# A minibinder for a Cardiobacteriaceae acyl-CoA thioesterase

The target was an acyl-CoA thioesterase from Cardiobacteriaceae.

Target sequence: MYAHQTTIEVRWGDMDAYGHVNNTVFFRYFEMARFRYFEALNLCEDGVIPTIVLAAIECQFKRALVYPATIVVHTRVLDLGSSSLKMQAMIECEGELCAQATATMVWVDSQTHKPQKIPMQAREKIKAHEQFDKRADEYYSDC

Starting binder: GLPPFLLMGLKPEQFNLDQLQGMIDYIKEREEMIKSLKGRMTPSQFKFFMDLNRAELAAFEEVYERRAAQ

Structure prediction before any mutation:
């Protein structure tokens, strides 16, 4: 079960000349869902947003989207590294899978531009939300 | 309001002309979002995100212009 859902209205301007949502727009939907995930977990520190960047994304397009439509983007964190996390997302419309993606996100120091460790509070919030401590058939990772 | 700061690690060379236009529009929209959130960033964060977004835009625009001229 995916831990988070984001509802998005497809815009008329999202359509391309072929009469379907341009595939590049799916990356925008995925990005919006990642932002909503981080916002819902309140990963800010002292009112300052975290410096998180997208290092890689892979997407499989399964079904075209056509305006008008309401989609739901389901997101979850699959894995946590020292400075990185792997997220999975899937876009559905009316119960049908339209696309799915796996993304690698990295915490970065804005002054040095180098990866930095995920802050402990952020790590703890993600673990609690994803219920990693409840996965009895897998290892418990505290790093 | 949406947090703005997930930049796509995608290369412009992998996209066709219509897709490049779509990415350019998206990156321009994201620049305005970064500006709107300046008050929730340190100066170094704002510079980092703005510089990265502008570099990404320039990369996509360069490929678009080259292909549009062919």
């Amino acid at each position: 079960m995916y831990a988070h859902q984001t509802t998005i209205e497809v815009r008329w301007g999202d359509m391309d000349a072929y009469g379907h949502v341009n595939n590049t727009v799916f990356f925008r939907y995925f990005e919006m869902a990642r932002f909503r995930y981080f916002e819902a977990l309140n990963l800010c520190e002292d009112g300052v947003i975290p410096t998180i960047v997208l290092a890689a994304i892979e997407c499989q397009f399964k079904r075209a989207l056509v305006y008008p439509a309401t989609i739901v983007v389901h997101t979850r964190v699959l894995d946590l590294g020292s400075s990185s996390l792997k997220m999975q997302a899937m876009i559905e419309c009316e119960g049908e899978l339209c696309a799915q993606a796996t993304a690698t996100m990295v915490w970065v120091d804005s002054q040095t531009h180098k990866p930095q460790k995920i802050p402990m509070q952020a790590r703890e919030k993600i673990k609690a939300h994803e219920q990693f401590d409840k996965r009895a058939d897998e290892y418990y990772s505290d790093c | 309001g949406l947090p703005p700061f997930l930049l796509m690690g995608l290369k412009p060379e992998q996209f066709n002309l219509d897709q490049l236009q779509g990415m350019i529009d998206y990156i321009k929209e994201r620049e305005e979002m970064i500006k709107s959130l300046k008050g929730r960033m340190t100066p170094s964060q704002f510079k980092f995100f703005m510089d990265l977004n502008r570099a990404e835009l320039a990369a996509f625009e360069e490929v678009y212009e080259r292909r549009a001229a062919q």

Every structure and binding outcome here was predicted by computer, and none was measured.

## The target's strands and the helix carrying E31

The first mutant made two binder edits, L10F and F48S, and my verdict on its predicted binding would be "far worse". No convincing complex emerged. Loop residue L10 had rested on target F27 and I57, while F48, in the second helix, had covered target T51, V53, V108, S110 and H113. A small, polar serine could hardly replace that ring, though either edit might have been responsible. The starting binder remained the incumbent, the best design so far.

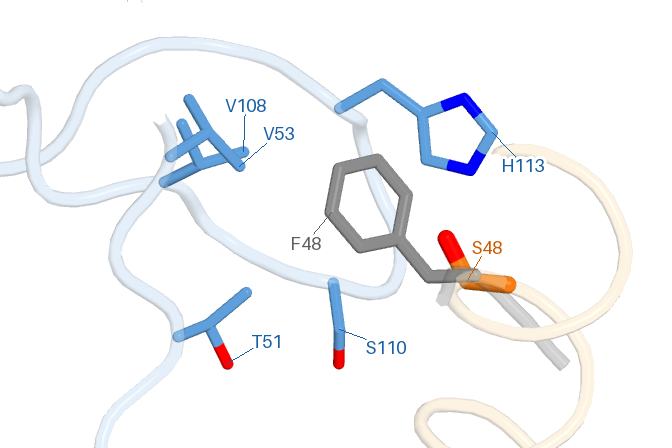
F48S beside target T51, V53, V108, S110 and H113, with the mutant laid onto the earlier pose, the old side chain gray, the new one orange and target residues blue. These views use one predicted model apiece and draw its polar contacts as dashes; a bond that most other predictions lack is treated as absent in the text.

With L7Y, R30M and F49M, the binder was predicted to bind far less readily, and again had no reliable placement. Its L7 had grazed target L54, its F49 had leaned on target T51, and its R30, in the first helix, had formed a salt bridge with target E31. Methionine lacked the charge for that bridge, one possible cause among the three edits.

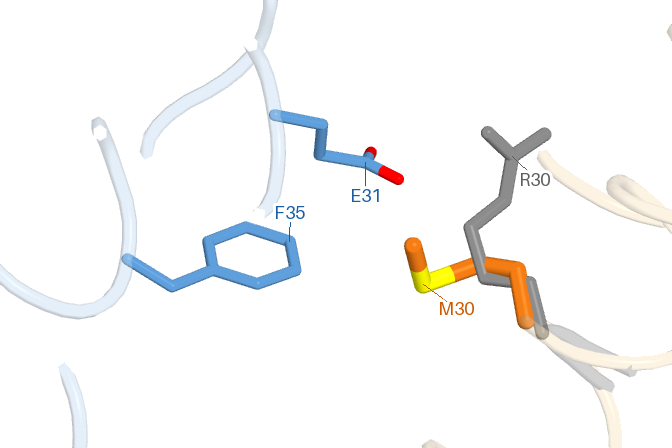
R30M near target E31 and F35, with the mutant laid onto the earlier pose.

It seemed that G1A and R30Y left predicted affinity lower. The binder's tip merely went from brushing target E39 to brushing H113. Tyrosine lay against target E31 but gave up the salt bridge, which suggested that filling the space was no substitute for pairing the charge.

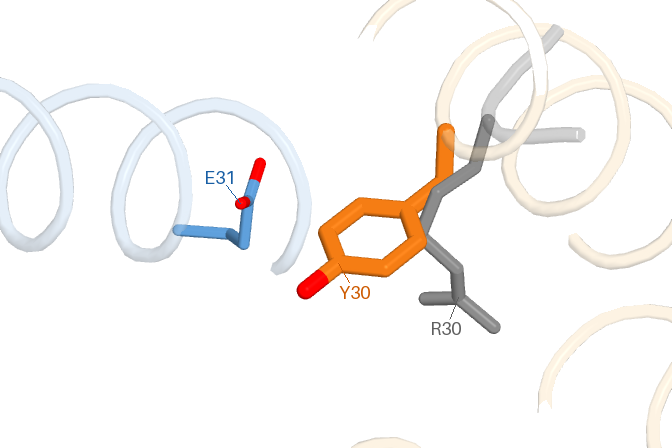
R30Y beside target E31.

M8F, Y26L and I27L together appeared inconsequential for modelled binding, and the incumbent stayed. The binder shifted, and its loop residue F8 settled on target L54, which methionine had only skimmed. In the first helix, L26 kept contact with target R28 but lost tyrosine's packing and hydrogen bond with E31. Position 27 made no lasting contact either way. Gains and losses may have cancelled.

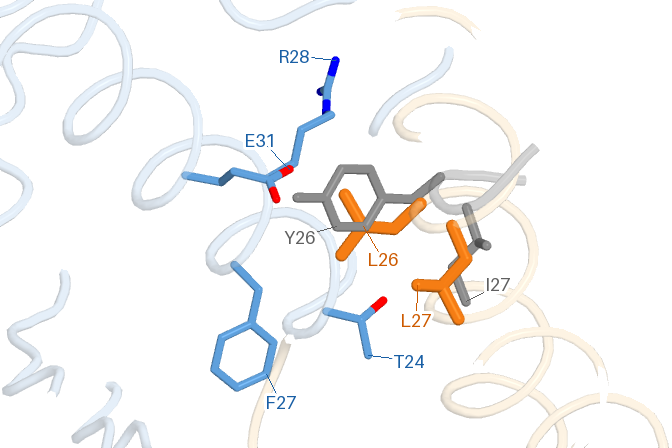
Y26L and I27L with target T24, F27, R28 and E31.

My word for Q19E with Y26L, as predicted, would be "better". Binder residue 19, in the first helix, still lay on target T24. This time L26 nestled against target T24, V25 and R28, and binder R40 gained a salt bridge with target E39. Leucine's compact, nonpolar shape may have suited that spot, but the gain belonged to the pair, and both entered the incumbent.

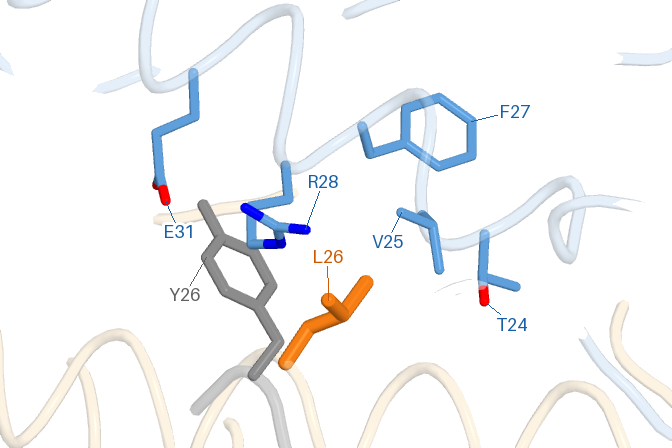
Y26L among target T24, V25, F27, R28 and E31.

Given L6R and R30L, the binder was expected to engage the target much less readily. Its loop residue 6 still only grazed target L54, but L30 abandoned the bridge with target E31 and packed on M32. The binder moved, its L10 leaving target I57 and its E19 and M23 leaving T24. The new contacts elsewhere apparently did not compensate.

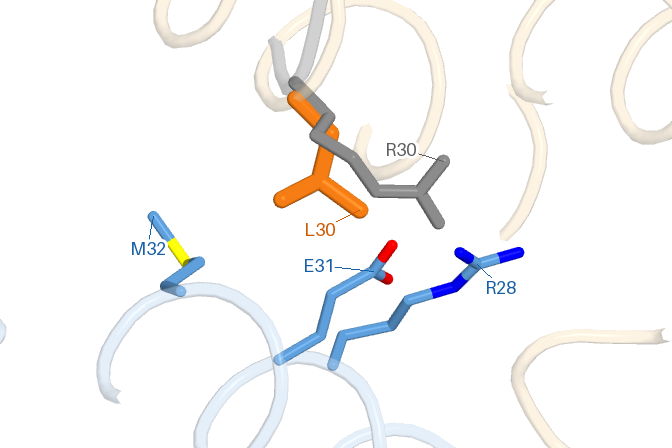
R30L near target R28, E31 and M32, with the old binder laid onto the new pose.

## The binder's opening loop and two helices

L6I and L37E seemed to lower computed affinity. Binder residue 6 lost its faint touch on target L54. In the first helix, L37 had packed on target F35, whereas glutamate found no steady partner, plausibly because a carboxylate suited an aromatic face poorly. Binder L26 and R30 also lost some packing.

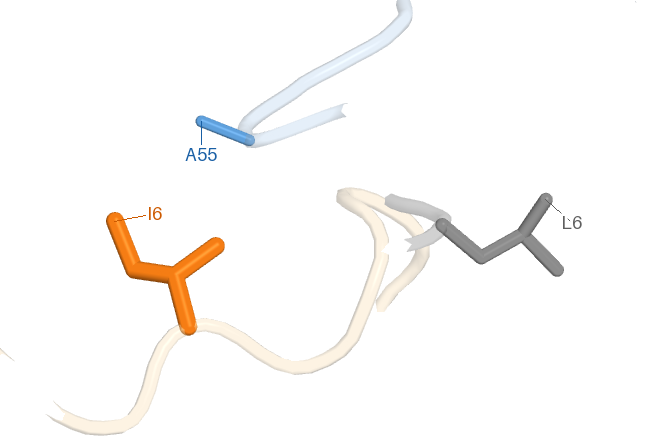
L6I near target A55, with the old binder laid onto the new pose.

G9Q with Q45E appeared severely detrimental to predicted binding, leaving no trustworthy complex. Binder G9 had skimmed target A55, A56 and I57, perhaps with little room for a side chain. Q45, in the second helix, had hydrogen-bonded to target T51 and the I49 backbone while resting on S110. Glutamate kept the shape but lost the amide's ability to donate hydrogen bonds.

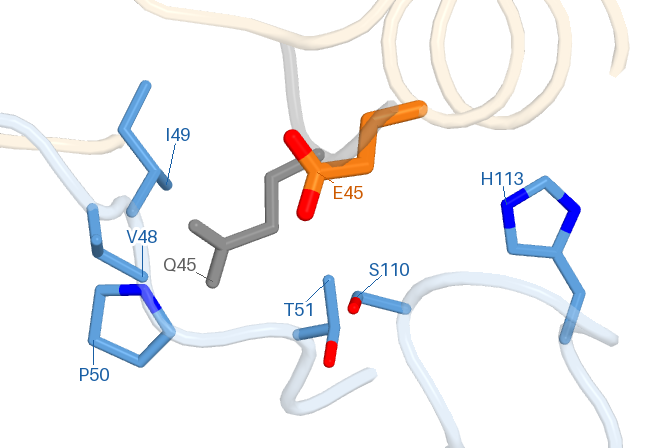
Q45E with target V48, I49, P50, T51, S110 and H113.

I would sum up the forecast for G9I, F48M and F49T as "much worse". The binder could not be placed with confidence. Its loop glycine had become bulky, and both rings that had rested on target T51 were gone. Methionine was hydrophobic but lacked F48's broad, flat face; still, I could not separate the three effects.

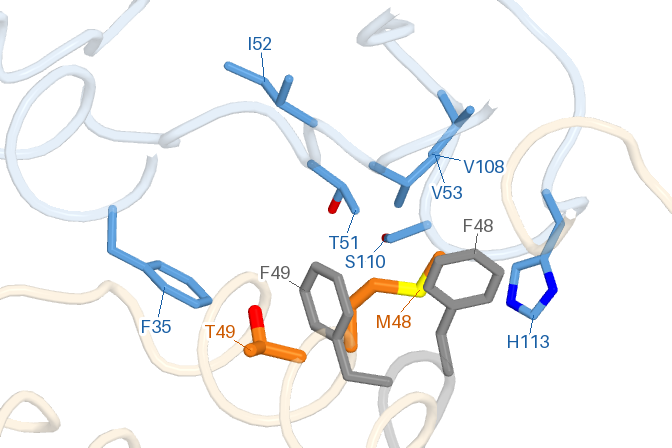
F48M and F49T with target F35, T51, I52, V53, V108, S110 and H113.

Carrying G22L and F48V, the binder was modelled as binding far less readily, with no dependable pose. Leucine may have crowded target T24, which binder G22 had just brushed, and valine was probably too short to span from target T51 to H113. Every replacement of F48 had now accompanied a large decline, though always alongside other edits.

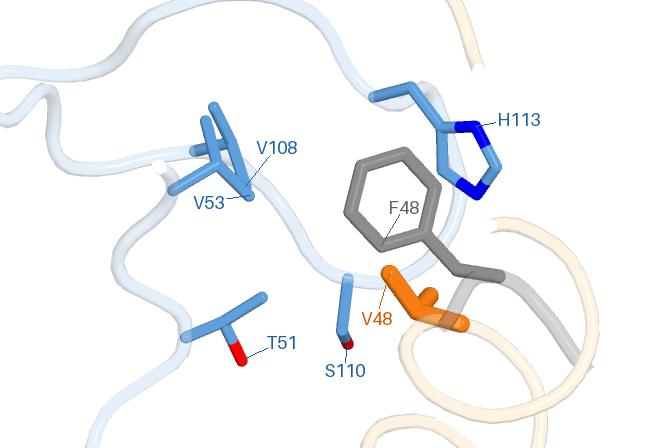
F48V facing target T51, V53, V108, S110 and H113.

It looked as though E19K, E29D and R30N reduced predicted affinity. Binder K19 still touched target T24 despite the reversed charge. Nearby in the same helix, E29 had bridged target R11 and R28, but the shorter aspartate reached only R28. Binder N30 lost the bridge to target E31. Both reach and charge seemed to matter here.

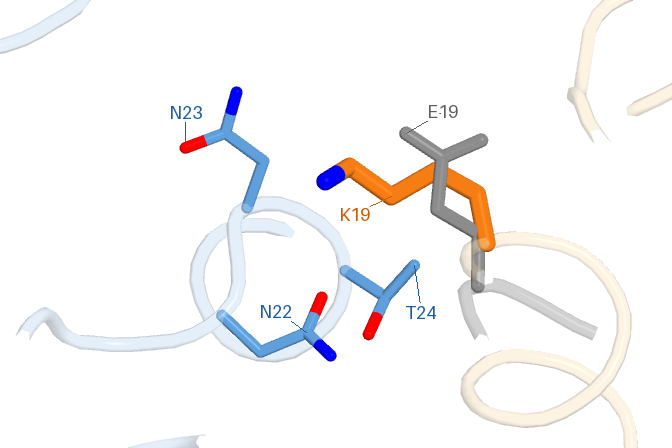
E19K near target N22, N23 and T24.

## The strand edge and the surface near target F35

M8G, F49L and A68K appeared beneficial to modelled binding, and all three joined the incumbent. Binder M8 had been making no steady contact, whereas G8 formed backbone hydrogen bonds with target L54 and I57. Glycine's flexibility may have let the loop approach the strand. Binder L49 only grazed target T51 and V53, and residue 68 made no lasting contact. Elsewhere, binder L37 and T42 gained packing on target I49 and V48, while L26 and F48 lost some of theirs.

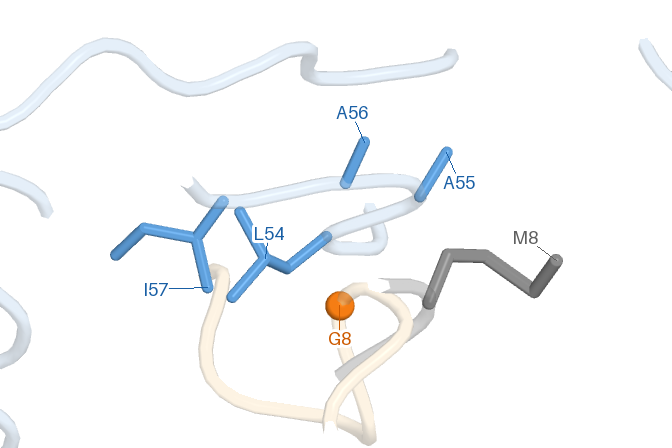
M8G alongside target L54, A55, A56 and I57.

In a word, the prediction for I27A with M33F was "better". Neither first-helix position had been in steady contact, and A27 stayed that way, but binder F33 now lay against target F35. That meeting of aromatic rings was the most direct explanation, though it was not tested alone. Binder F5 also gained target V53, while F15 and L37 left target T24 and I49. This mutant became the incumbent.

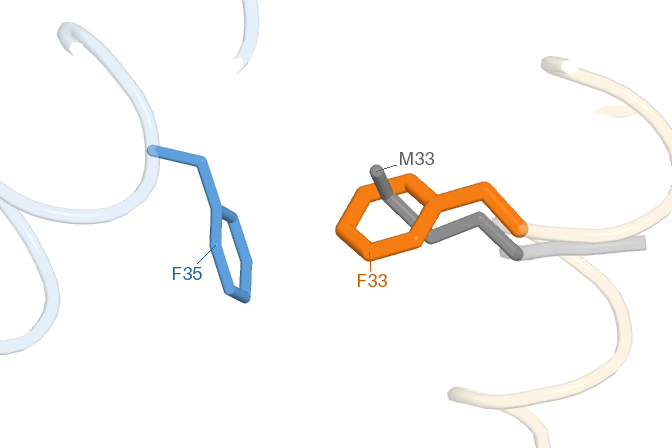
M33F beside target F35.

With L7M and R67K, the binder was predicted to bind about as before, so neither edit was kept. Its loop residue 7 gave up only a glancing contact with target I57, and residue 67, near the end of the second helix, had no steady partner in either form.

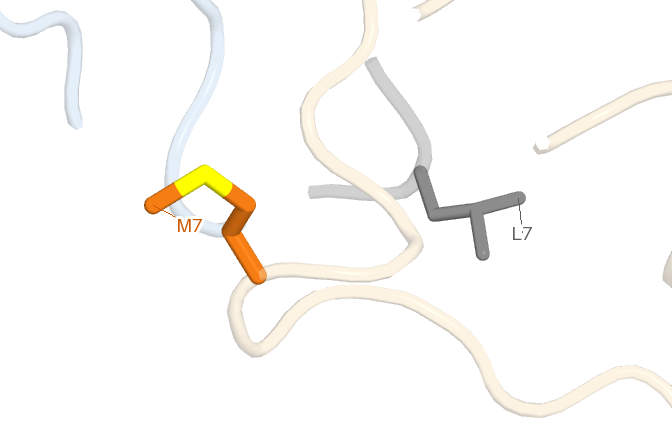
L7M, with the old binder laid onto the new pose and no target residue close enough to draw.

## The target's loop and strand from I49 to I57

F5M, L6R and Q45R seemed to leave computed affinity far lower, and no credible complex formed. In the binder's loop, F5 had covered target V53 and A55, while L6 had been idle. Arginine at 45 could donate hydrogen bonds, but may have been too long for glutamine's place beside target I49 and T51. Losing the F5 ring could also have contributed.

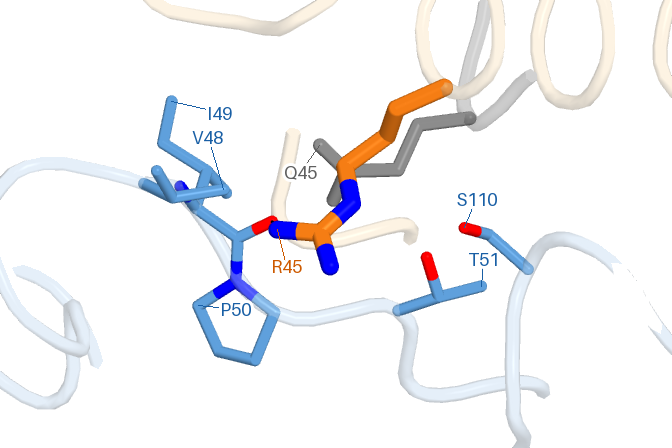
Q45R with target V48, I49, P50, T51 and S110.

E29S with L49K appeared detrimental to predicted binding. Serine, short and neutral, surrendered the bridges to target R11 and R28. Binder K49 merely brushed target I52 and V53, putting a charge near nonpolar side chains. The lost bridges were the more visible cost.

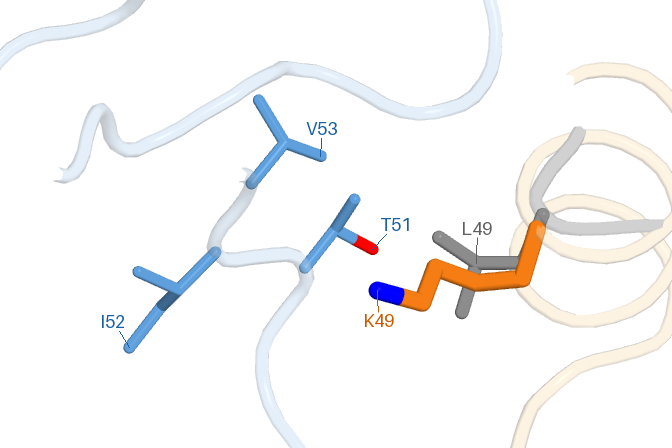
L49K near target T51, I52 and V53.

My one-word summary of the prediction for L7M and Q21E would be "neutral", and the incumbent stood. Binder M7 skimmed target L54 and I57, and position 21, in the first helix, had no steady contact before or after. Methionine again seemed tolerated at the margin of the interface.

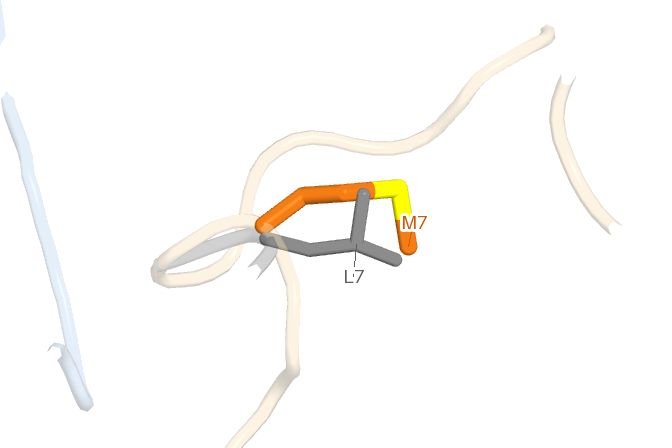
L7M, with no target residue close enough to draw.

Bearing L7R and Q45D, the binder was expected to bind less readily. Its R7 made only glancing contacts. D45 hydrogen-bonded to target S110, but glutamine's bonds to target I49 and T51 were gone, and binder M41 left I49. Binder F15 and L37 regained some packing, yet the short acid apparently could not stand in for the amide.

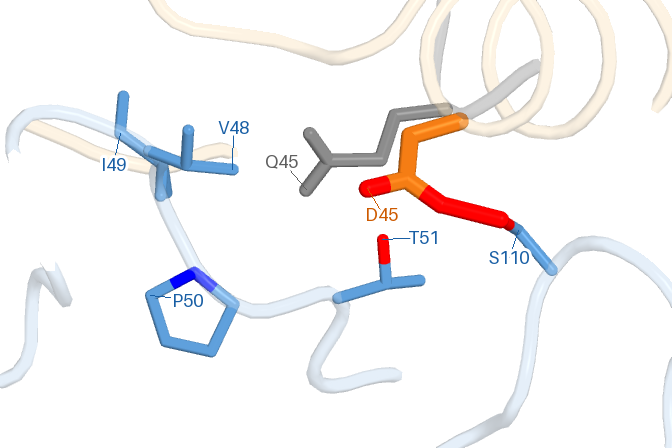
Q45D with target V48, I49, P50, T51 and S110.

It seemed that G8M and E19Q, both returns to starting residues, left predicted affinity lower. Binder Q19 still rested on target T24. M8 packed on target A55, and its backbone hydrogen bond went to A55 instead of I57, while binder F5 lost target V53. This fitted the idea that glycine helped seat the loop, though position 19 might have shared the effect.

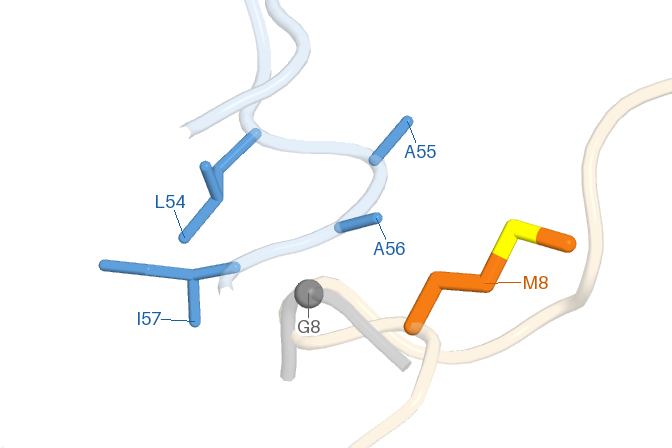
G8M alongside target L54, A55, A56 and I57.

## What this target wanted

The best design overall carried M8G, Q19E, Y26L, I27A, M33F, F49L and A68K. It had a confidently modelled interface and was predicted to bind far better than the starting binder.

Final binder: GLPPFLLGGLKPEQFNLDELQGMIDLAKEREEFIKSLKGRMTPSQFKFLMDLNRAELAAFEEVYERRKAQ

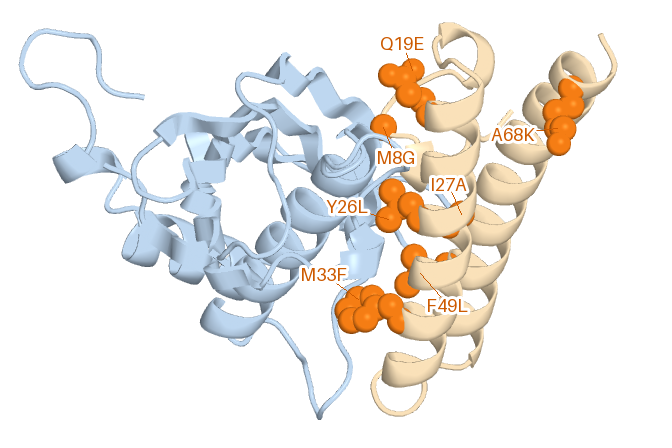
The whole final complex, with the target pale blue, the binder pale orange and the side chains that differ from the start as orange spheres.

Because edits always came in groups, these preferences were inferences. On the binder's second helix, the predictions favored a broad aromatic ring at 48, covering target T51, V108, S110 and H113, and glutamine at 45, bonding to target T51 and the I49 backbone. Beside them, the retained binder S44 bonded to target S110, and R40 held target E39 and I49.

On the first helix, they favored long, complementary charges: binder E29 for target R11 and R28, and binder R30 for target E31. Hydrophobic side chains completed that face, with binder F33 and L37 on target F35, L26 on R28, and M23 on T24 and F27. Binder E19 also lay on target T24, though its contacts did not explain a preference for glutamate.

In the opening loop, they favored glycines at 8 and 9, close to the target strand around I57, flanked by binder F5 on target V53 and A55 and binder L10 on target F27 and I57. Binder positions 7, 21 and 67 tolerated modest changes.

The predictions argued against replacing binder F48, putting a charge at 45 or 37, shortening or neutralizing 29 and 30, and adding bulk at 9 or 22.